# Mutating an antibody Fv against a Sphingomonadales KTSC domain-containing protein

Target, the KTSC domain-containing protein (residues unprefixed): MAGVRAASFPDSSAITRAAYDPDRRVLDLWYAGGDRYSYFDVPAQVYERLRAAPSAGAFVNAEVKPVYRHEIEPGRRRFRPD

Starting Fv (heavy chain H: and light chain L:, each numbered sequentially): VH: QVQLVQSGAEVKKPGASVKVSCKAFGYTLTRHPIHWVRQAPGQGLEWVGWITGLYGVARYAQKFQGRVTMTRDTSISTAYMELSRLRSDDTAVYYCARANLSLDWALDSWGQGTMVTVSS VL: DIQMTQSPSSVSASVGDRVTIACQASQYISIFLNWYQQRPGKAPQLLIYKASTLQSGVPSRFSGSGSGTDFTLTINSLQPEDFATYYCQQNYNTLSTFGGGTKLEIK

A model of the two together, with the target as the first chain:
């Protein structure tokens, strides 16, 4: 069926969930503000290391954001409500 | 034991506004987002929007952009949806529902619904 | 922006039958497809999330499958309480959407 792997991060203030599609080699990250980013050409090993990381937010900032080409989903907010 | 209790039925004239409340019991409102979904008589479910749990950021379906506002007051565990410039085709039951993080944001608890009738 | 197309719009079946309901997304949604049951006069109830995971308390005669754009809900050995309307929902995008619904009626 699907080889997609998914995880939730209930204790992270940075991301809420992640999904990895090994056939597409795409890592999807849902950020705590509600936006989803797709990261392309990501090895499966990176997803597994994210799941095991002591801090998901620190891992993403160091190992994912600066390394992989990415796109935000179409519904991105440009204005921060306060 | 999670429960969402909505405010009572409303009858409004075209051009008016309505504000529906949704009080949450049995969980922390900041942990789980609230979605609003409506259903016109005899019709299917229509997603209206949501307000995120942690930061209180609201997002709306395109057809409601500019007419709907979703807010919350975490001190009384209550979410709100306000719809303005009402017209007859806004007549519907309006549901609030909890998106559960542990269930990958699926809507696992629903309010009883609030009937909003718009007639002249 | 993602359109969810359910088919059929209605189906007539007998107790004990096997029923399959389809849901198709206009764009890739990974596995983030949920199924809800709505009995007449009641709020919807979650049946399945992440395409194939049963919510607690849902009977094992319900199953879901699919990924990407094509998804199915199957009810094996239909029971009287299963006559309801079924909706799919994608929660892959920030702007969620529902399918049009499939009404399951007793024959």
């Amino acid at each position: 069926m699907a080889g997609v792997r998914a995880a939730s991060f209930p204790d992270s203030s940075a991301i809420t969930r992640a999904a990895y599609d090994p056939d597409r080699r795409v890592l999807d990250l849902w950020y705590a503000g509600g936006d989803r980013y797709s990261y392309f050409d990501v090895p499966a090993q990176v997803y597994e290391r994210l799941r095991a990381a002591p801090s998901a937010g620190a891992f993403v900032n160091a190992e994912v954001k600066p390394v992989y080409r990415h796109e935000i989903e179409p519904g991105r907010r440009r204005f921060r409500p306060d | 034991q999670v429960q969402l209790v909505q405010s009572g039925a409303e009858v409004k004239k075209p051009g008016a506004s309505v504000k529906v409340s949704c009080k949450a019991f049995g969980y922390t409102l900041t942990r789980h987002p609230i979605h609003w979904v409506r259903q016109a008589p005899g019709q299917g479910l229509e997603w209206v929007g949501w307000i995120t749990g942690l930061y209180g950021v609201a997002r709306y379906a395109q057809k409601f952009q500019g007419r709907v506002t979703m807010t919350r007051d975490t001190s009384i565990s209550t979410a709100y949806m306000e719809l303005s410039r009402l017209r007859s085709d806004d007549t519907a039951v309006y549901y609030c529902a909890r998106a559960n993080l542990s269930l990958d944001w699926a809507l696992d608890s629903w309010g009883q619904g609030t009937m909003v009738t718009v007639s002249s | 922006d993602i359109q969810m197309t359910q088919s059929p719009s209605s189906v007539s079946a007998s107790v004990g039958d096997r029923v399959t309901i389809a849901c198709q997304a206009s764009q890739y949604i990974s596995i983030f497809l949920n199924w809800y049951q709505q009995r007449p006069g009641k709020a919807p109830q979650l049946l399945i999330y992440k395409a194939s995971t049963l919510q607690s308390g849902v009977p094992s005669r319900f199953s879901g499958s699919g990924s990407g754009t094509d998804f199915t809900l199957t009810i094996n050995s239909l029971q009287p309480e299963d006559f309801a309307t079924y909706y799919c929902q994608q929660n892959y995008n920030t702007l969620s959407t529902f399918g049009g619904g499939t009404k399951l009626e007793i024959k």

All structures and binding effects here are computed predictions, not measurements.

## 1. H:p.Leu101Phe, L:p.Phe32Gly and L:p.Thr94His

Upon these three mutations, the complex is predicted to form about as readily, though in a different pose. H:101 in CDR-H3 leaves Pro10 and Thr16 for Asn61, and L:32 in CDR-L1 loses Arg17, Ala19 and Trp30. L:94 in CDR-L3 trades hydrogen bonds with Gly34 and Glu73 for contacts along Pro66 to Arg69. The starting design remains the running best.

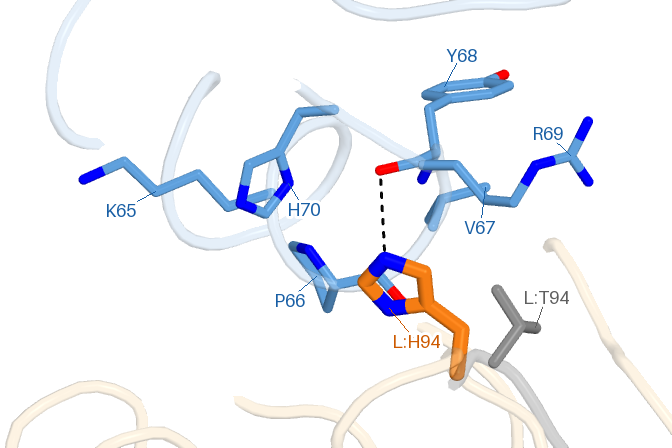
L:p.Thr94His near Pro66 to Arg69, with the old binder overlaid on the new pose, the old side chain gray, the new one orange and target residues blue. These views use one predicted model apiece and draw its polar contacts as dashes; the description keeps to bonds found in a majority of the models.

## 2. L:p.Asn93Asp

L:p.Asn93Asp appears beneficial to predicted binding. In CDR-L3, a hydrogen bond to Arg36 becomes a salt bridge with little change in side-chain size. The charge pair probably outweighs the cost of lying near the acidic Glu73. L:Thr94 also gains packing against Asp35 and Glu73, while H:Trp50 loses Gly34. This mutant becomes the running best.

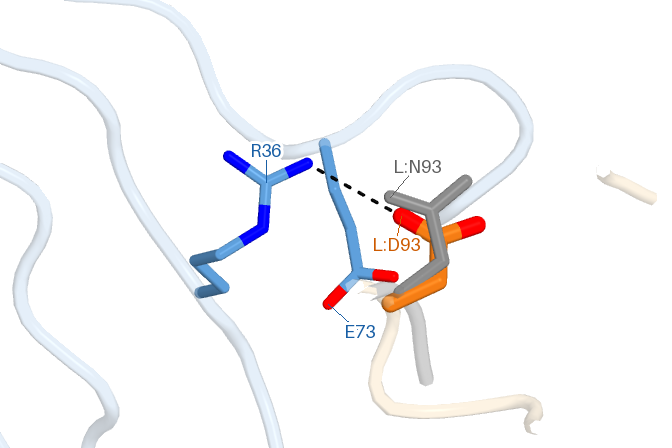
L:p.Asn93Asp with Arg36 and Glu73.

## 3. H:p.Val57Ala and H:p.Leu101Val

As for this pair, the binder ends up binding worse in the model. H:57 in CDR-H2 loses its faint contact with Gly33. H:Leu101 makes a backbone hydrogen bond to Ser8 and rests against Pro10, whereas valine only grazes Ser8. H:Leu54 also leaves Ser13. The shorter side chains probably lack reach, but their effects cannot be separated, and neither is kept.

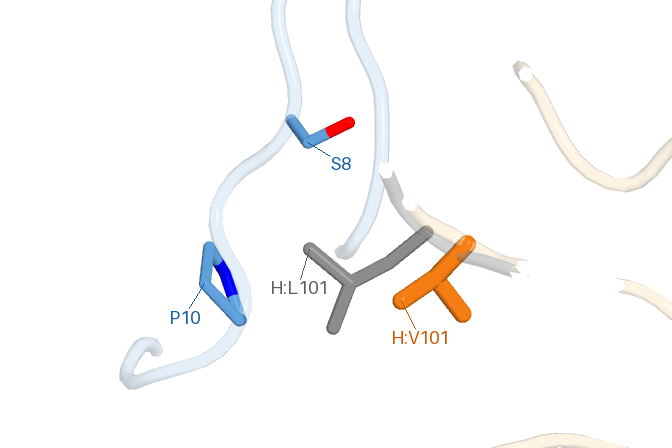
H:p.Leu101Val with Ser8 and Pro10.

## 4. H:p.Arg59Lys and L:p.Thr94Gln

With these two mutations on the binder, computed affinity decreases relative to the running best. In CDR-H2, H:59 loses its salt bridge with Asp35 and its hydrogen bond to the Gly33 backbone, yet stays near the positive Arg76. L:Gln94 keeps Glu73 but hydrogen-bonds to Asp35 instead of the Gly34 backbone. The longer glutamine may compete with lysine for Asp35. The pair is dropped.

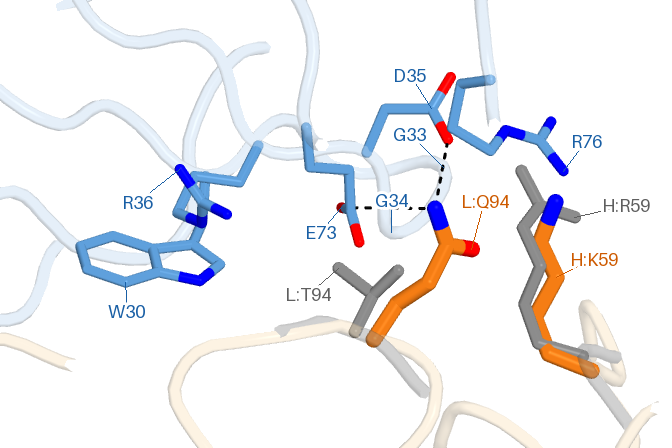
L:p.Thr94Gln and H:p.Arg59Lys around Gly33, Gly34, Asp35, Glu73 and Arg76.

## 5. L:p.Leu95His

With L:p.Leu95His in place, predicted binding stays level. Leucine in this CDR-L3 position only brushes Glu73, while histidine lies against Arg76 and hydrogen-bonds to it. L:Asp93 gains a salt bridge to Arg76 too, but H:Arg59 loses its packing there and H:Leu101 leaves Pro10. Gains and losses may cancel. The running best is unchanged.

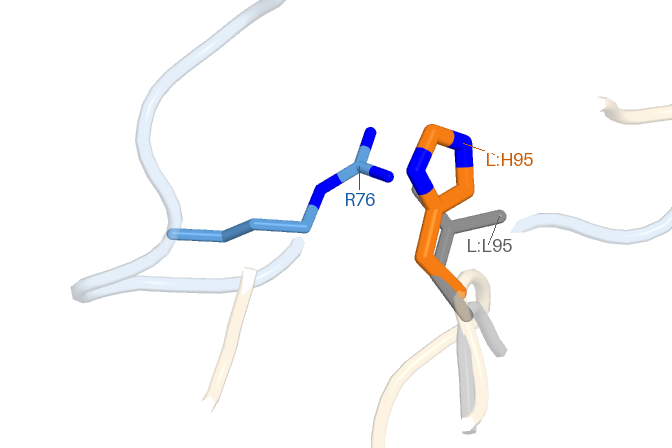
L:p.Leu95His with Arg76.

## 6. H:p.Asp104Lys

Assessed with H:p.Asp104Lys, the binder is predicted to underperform the running best by a wide margin. The CDR-H3 aspartate makes only light contact with Ala6 and Arg17, and the mutant cannot be placed reliably on the target. A long, positive side chain beside Arg17 plausibly brings repulsion and crowding. Aspartate stays.

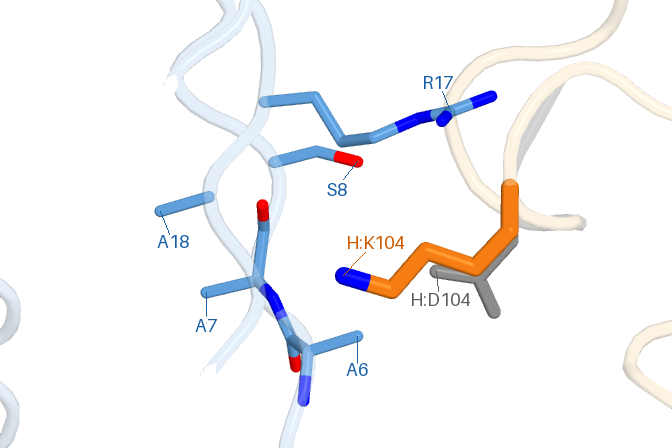
H:p.Asp104Lys overlaid on the earlier pose, near Ala6, Ser8 and Arg17.

## 7. L:p.Phe32Thr

Upon L:p.Phe32Thr, the complex is expected to form far less readily. The phenyl ring covers Ala6, Ala19 and Trp30, a nonpolar patch that a small, polar threonine probably cannot fill, and no dependable pose emerges. Glycine here leaves mutant 1 level, but only alongside other mutations and in another pose. Phenylalanine is retained.

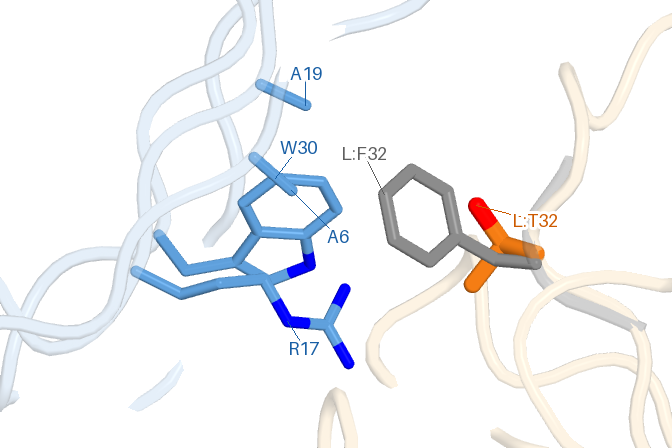
L:p.Phe32Thr overlaid on the earlier pose, with Ala6, Arg17, Ala19 and Trp30.

## 8. H:p.Tyr55Lys

H:p.Tyr55Lys appears strongly detrimental to modelled binding. This CDR-H2 residue still meets Ala32 but loses its hydrogen bond to the Ser13 backbone. Further away, L:Asp93 switches its salt bridge from Arg36 to Arg76. The cost may therefore reflect a wider rearrangement more than the one local bond. The mutation is discarded.

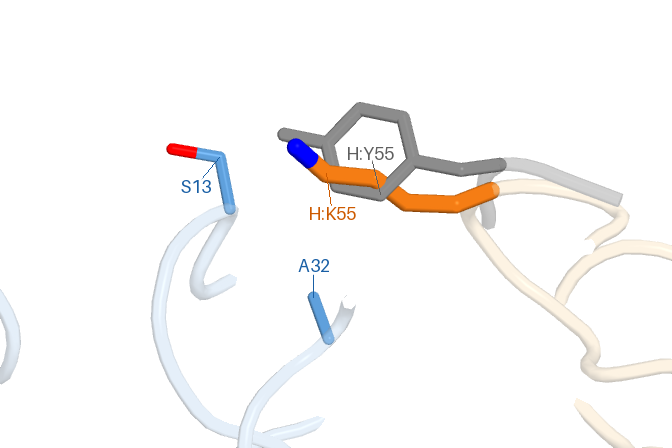
H:p.Tyr55Lys with Ser13 and Ala32.

## 9. H:p.Arg59Lys and L:p.Thr94Ser

With this pair on the binder, predicted affinity increases relative to the running best. H:Lys59 keeps the Asp35 salt bridge, packs against Gly34 and avoids the like charge of Arg76. L:Ser94 gives up Gly34 and Asp35, holds its hydrogen bonds to Glu73 and adds one to Arg76. H:Trp50 regains Gly34.

Mutant 4 differs only in having glutamine at L:94, so serine is the better partner for this lysine, perhaps because it leaves Asp35 accessible. Both mutations join L:p.Asn93Asp in the running best.

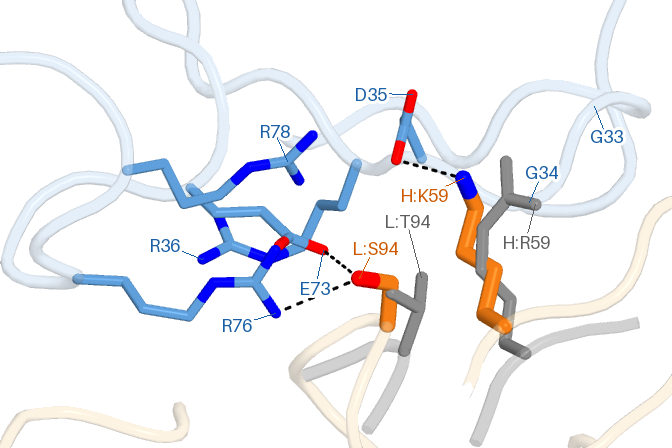
L:p.Thr94Ser and H:p.Arg59Lys around Gly34, Asp35, Glu73 and Arg76.

## 10. H:p.Thr52His and L:p.Leu95His

As for the two histidines, the binder ends up with weaker predicted binding. H:52 in CDR-H2 loses its light contacts with Ala32, Gly33 and Gly34. Nearby, H:Leu54 leaves Ser13 and H:Tyr55 moves its hydrogen bond from Ser13 to Ser12, suggesting that the bulkier ring displaces the loop. L:His95 merely skims Arg76, as leucine does. Neither is carried forward.

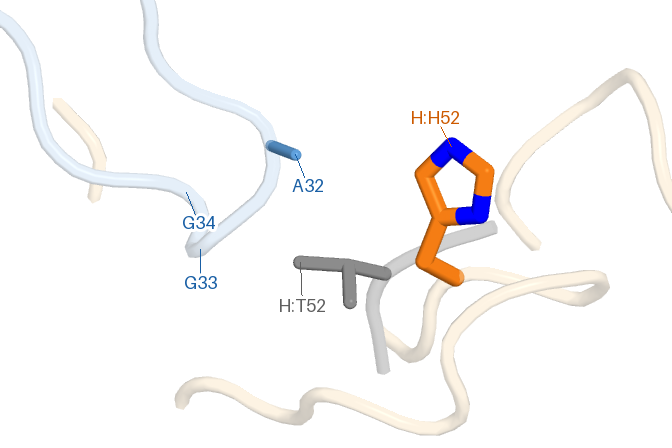
H:p.Thr52His with Ala32, Gly33 and Gly34.

## 11. H:p.Pro33Leu

With H:p.Pro33Leu in place, computed binding falls. Neither residue at this CDR-H1 position has a lasting target contact, so the effect is probably indirect. H:Leu54 and H:Tyr55 lose their hold on Ser13 and Ala32, while H:Asp104 gains a backbone hydrogen bond to Arg17. Replacing the rigid proline may shift the neighbouring loops. The running best stands.

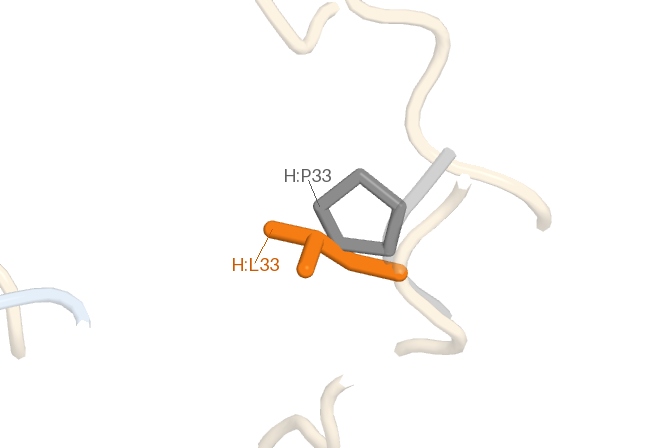
H:p.Pro33Leu, with no target residue near enough to draw.

## 12. H:p.Leu101Trp and L:p.Tyr28Glu

Assessed with both mutations, the binder falls far short of the running best in the prediction, and its pose is uncertain. Tryptophan may be too large for leucine's place at Ser8 and Pro10. In CDR-L1, L:Tyr28 hydrogen-bonds to Asp21 and leans on Arg24, so glutamate would remove the ring and face another acid. Either could be responsible, and both are dropped.

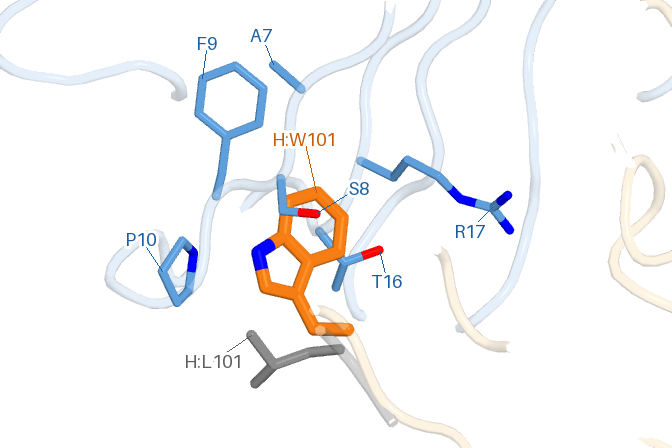
H:p.Leu101Trp overlaid on the earlier pose, near Ser8, Pro10 and Thr16.

## 13. H:p.His32Asn, H:p.Tyr55Phe and L:p.Ser94Asp

Upon these three mutations, the modelled complex forms far less readily, with no reliable pose. H:His32 in CDR-H1 has no stable target contact to lose. Phenylalanine at H:55 lacks the hydroxyl for bonding to the Ser13 backbone, and aspartate at L:94 would put a negative charge against Glu73. That repulsion is a plausible cause, but it is not tested alone. None is kept.

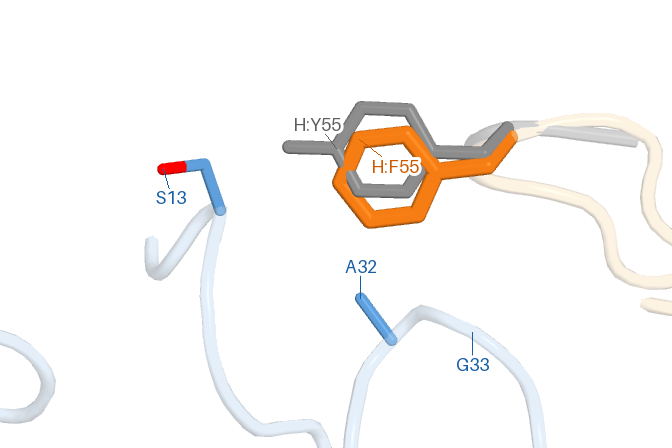
H:p.Tyr55Phe overlaid on the earlier pose, with Ser13, Ala32 and Gly33.

## 14. H:p.Pro33Leu, H:p.Asp104Ser and L:p.Leu95His

This combination appears beneficial to predicted binding. Where H:Asp104 only grazes Ser8 and Arg17, serine hydrogen-bonds to Arg17 through both backbone and side chain. L:His95 packs against Arg76 and hydrogen-bonds to it. H:Leu33 stays off the target, and the CDR-H2 contacts with Ser13 and Ala32 disappear, as in mutant 11.

Since H:p.Pro33Leu alone is unfavorable, the new bonds to the two arginines probably compensate, though no single mutation can take the credit. All three enter the running best.

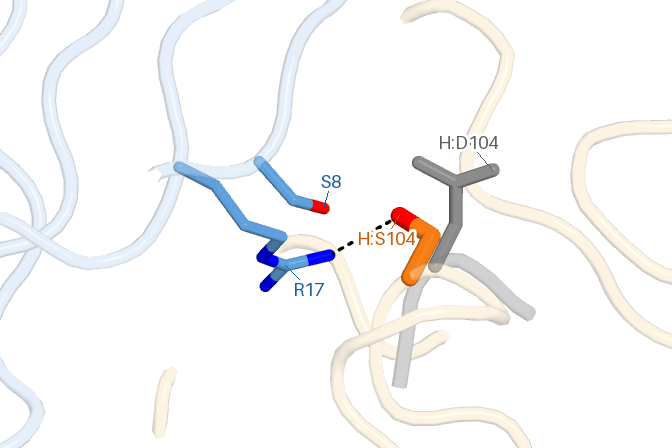
H:p.Asp104Ser with Ser8 and Arg17.

## 15. L:p.Tyr92Asp

As for L:p.Tyr92Asp, the binder ends up binding far worse in the model and finds no convincing pose. This CDR-L3 tyrosine packs across Asp28, Trp30 and Arg36, hydrogen-bonds to Asp28 and Arg36, and makes backbone bonds to Trp30 and Arg36. Aspartate removes the broad aromatic surface and probably repels Asp28. Tyrosine stays.

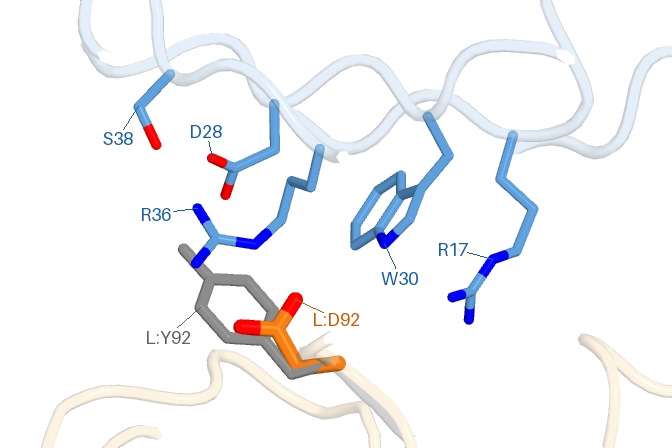
L:p.Tyr92Asp overlaid on the earlier pose, with Asp28, Trp30 and Arg36.

## 16. H:p.Ser104Thr, L:p.Tyr28Ile and L:p.Ser94Phe

With these three on the binder, expected affinity decreases sharply relative to the running best. No trustworthy pose results, so only the old contacts offer clues. Isoleucine cannot replace the L:Tyr28 hydrogen bond to Asp21, phenylalanine brings nonpolar bulk between Glu73 and Arg76, and threonine adds a methyl group beside Arg17. Their shares are unknown, and all are discarded.

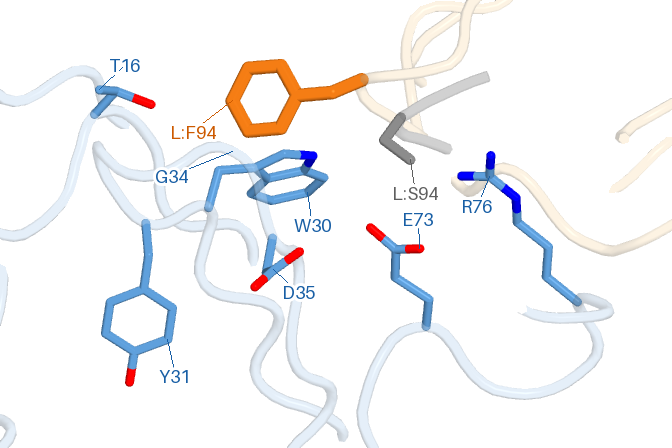
L:p.Ser94Phe near Gly34, Asp35, Glu73 and Arg76.

## 17. L:p.Ser30Gly

With L:p.Ser30Gly in place, predicted binding stays about level. This CDR-L1 position loses a marginal contact with Val4, while L:Tyr28 gains packing against Asp21. The serine side chain seems to contribute little. The running best is unchanged.

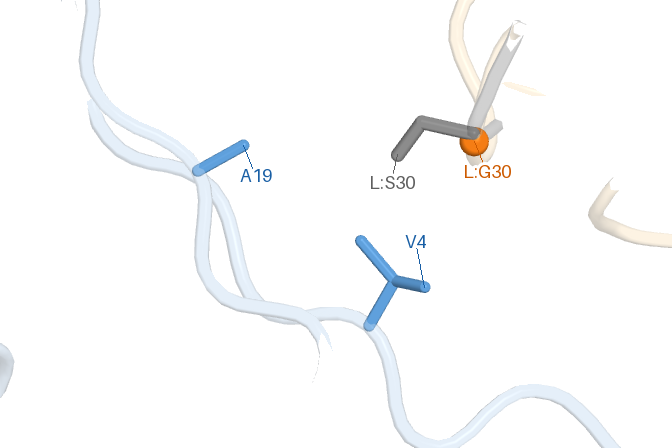
L:p.Ser30Gly with Val4 and Ala19.

## 18. L:p.Asn91Thr

Assessed with L:p.Asn91Thr, the binder is predicted to underperform the running best. The backbone hydrogen bond from this CDR-L3 residue to Arg17 survives, but H:Ser104 loses its side-chain bond to the same arginine. The branched threonine may disturb how the two chains meet around Arg17. Asparagine is retained.

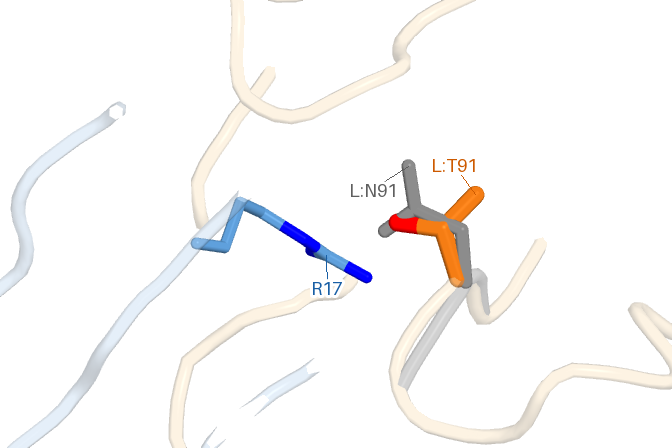
L:p.Asn91Thr with Arg17.

## The final design

Mutant 14 is the overall best and is predicted to bind far better than the start, with a confidently modelled interface. It carries H:p.Pro33Leu, H:p.Arg59Lys, H:p.Asp104Ser, L:p.Asn93Asp, L:p.Thr94Ser and L:p.Leu95His.

Final sequence: VH: QVQLVQSGAEVKKPGASVKVSCKAFGYTLTRHLIHWVRQAPGQGLEWVGWITGLYGVAKYAQKFQGRVTMTRDTSISTAYMELSRLRSDDTAVYYCARANLSLSWALDSWGQGTMVTVSS VL: DIQMTQSPSSVSASVGDRVTIACQASQYISIFLNWYQQRPGKAPQLLIYKASTLQSGVPSRFSGSGSGTDFTLTINSLQPEDFATYYCQQNYDSHSTFGGGTKLEIK

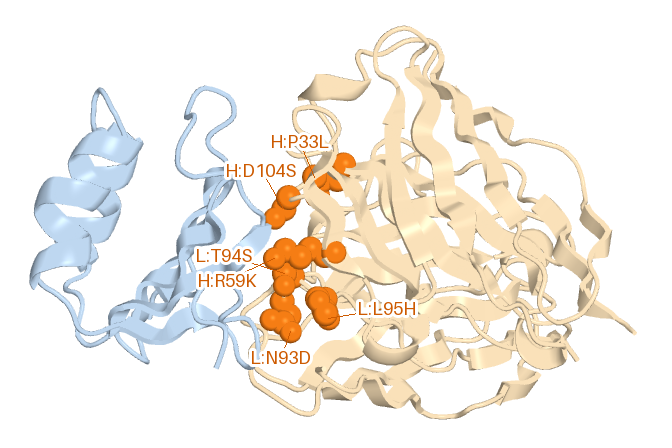
The whole final complex, with the target pale blue, the binder pale orange and side chains that differ from the start as orange spheres.

## What this target wants from a binder

In this pose, the predictions favor aromatic side chains against the target's strands: L:Tyr92 over Asp28, Trp30 and Arg36, and L:Phe32 over Ala6, Arg17, Ala19 and Trp30. H:Trp105 adds packing at Thr16 and Arg17, though no mutant tests it. Tyrosine at L:28, by Asp21 and Arg24, and a medium-sized hydrophobic residue at H:101, by Pro10, also seem preferred, on the evidence of combined mutations only.

Around this core, the predictions favor charge pairs and compact polar groups. L:Asp93 pairs with Arg36, and H:Lys59 with Asp35. A small L:Ser94 bridges Glu73 and Arg76, while H:Ser104 and the L:Asn91 backbone hold Arg17. Arg76 also meets the framework residue L:Asp1 and L:His95, although that histidine alone brings no gain.

The models argue against swapping the core rings for small polar residues, placing lysine at H:104 or H:55, and putting threonine at L:91. Less directly, they disfavor long, bulky or acidic side chains at L:94 while it faces Glu73. These preferences depend on context: H:p.Pro33Leu lowers predicted binding alone, yet belongs to the most favored combination.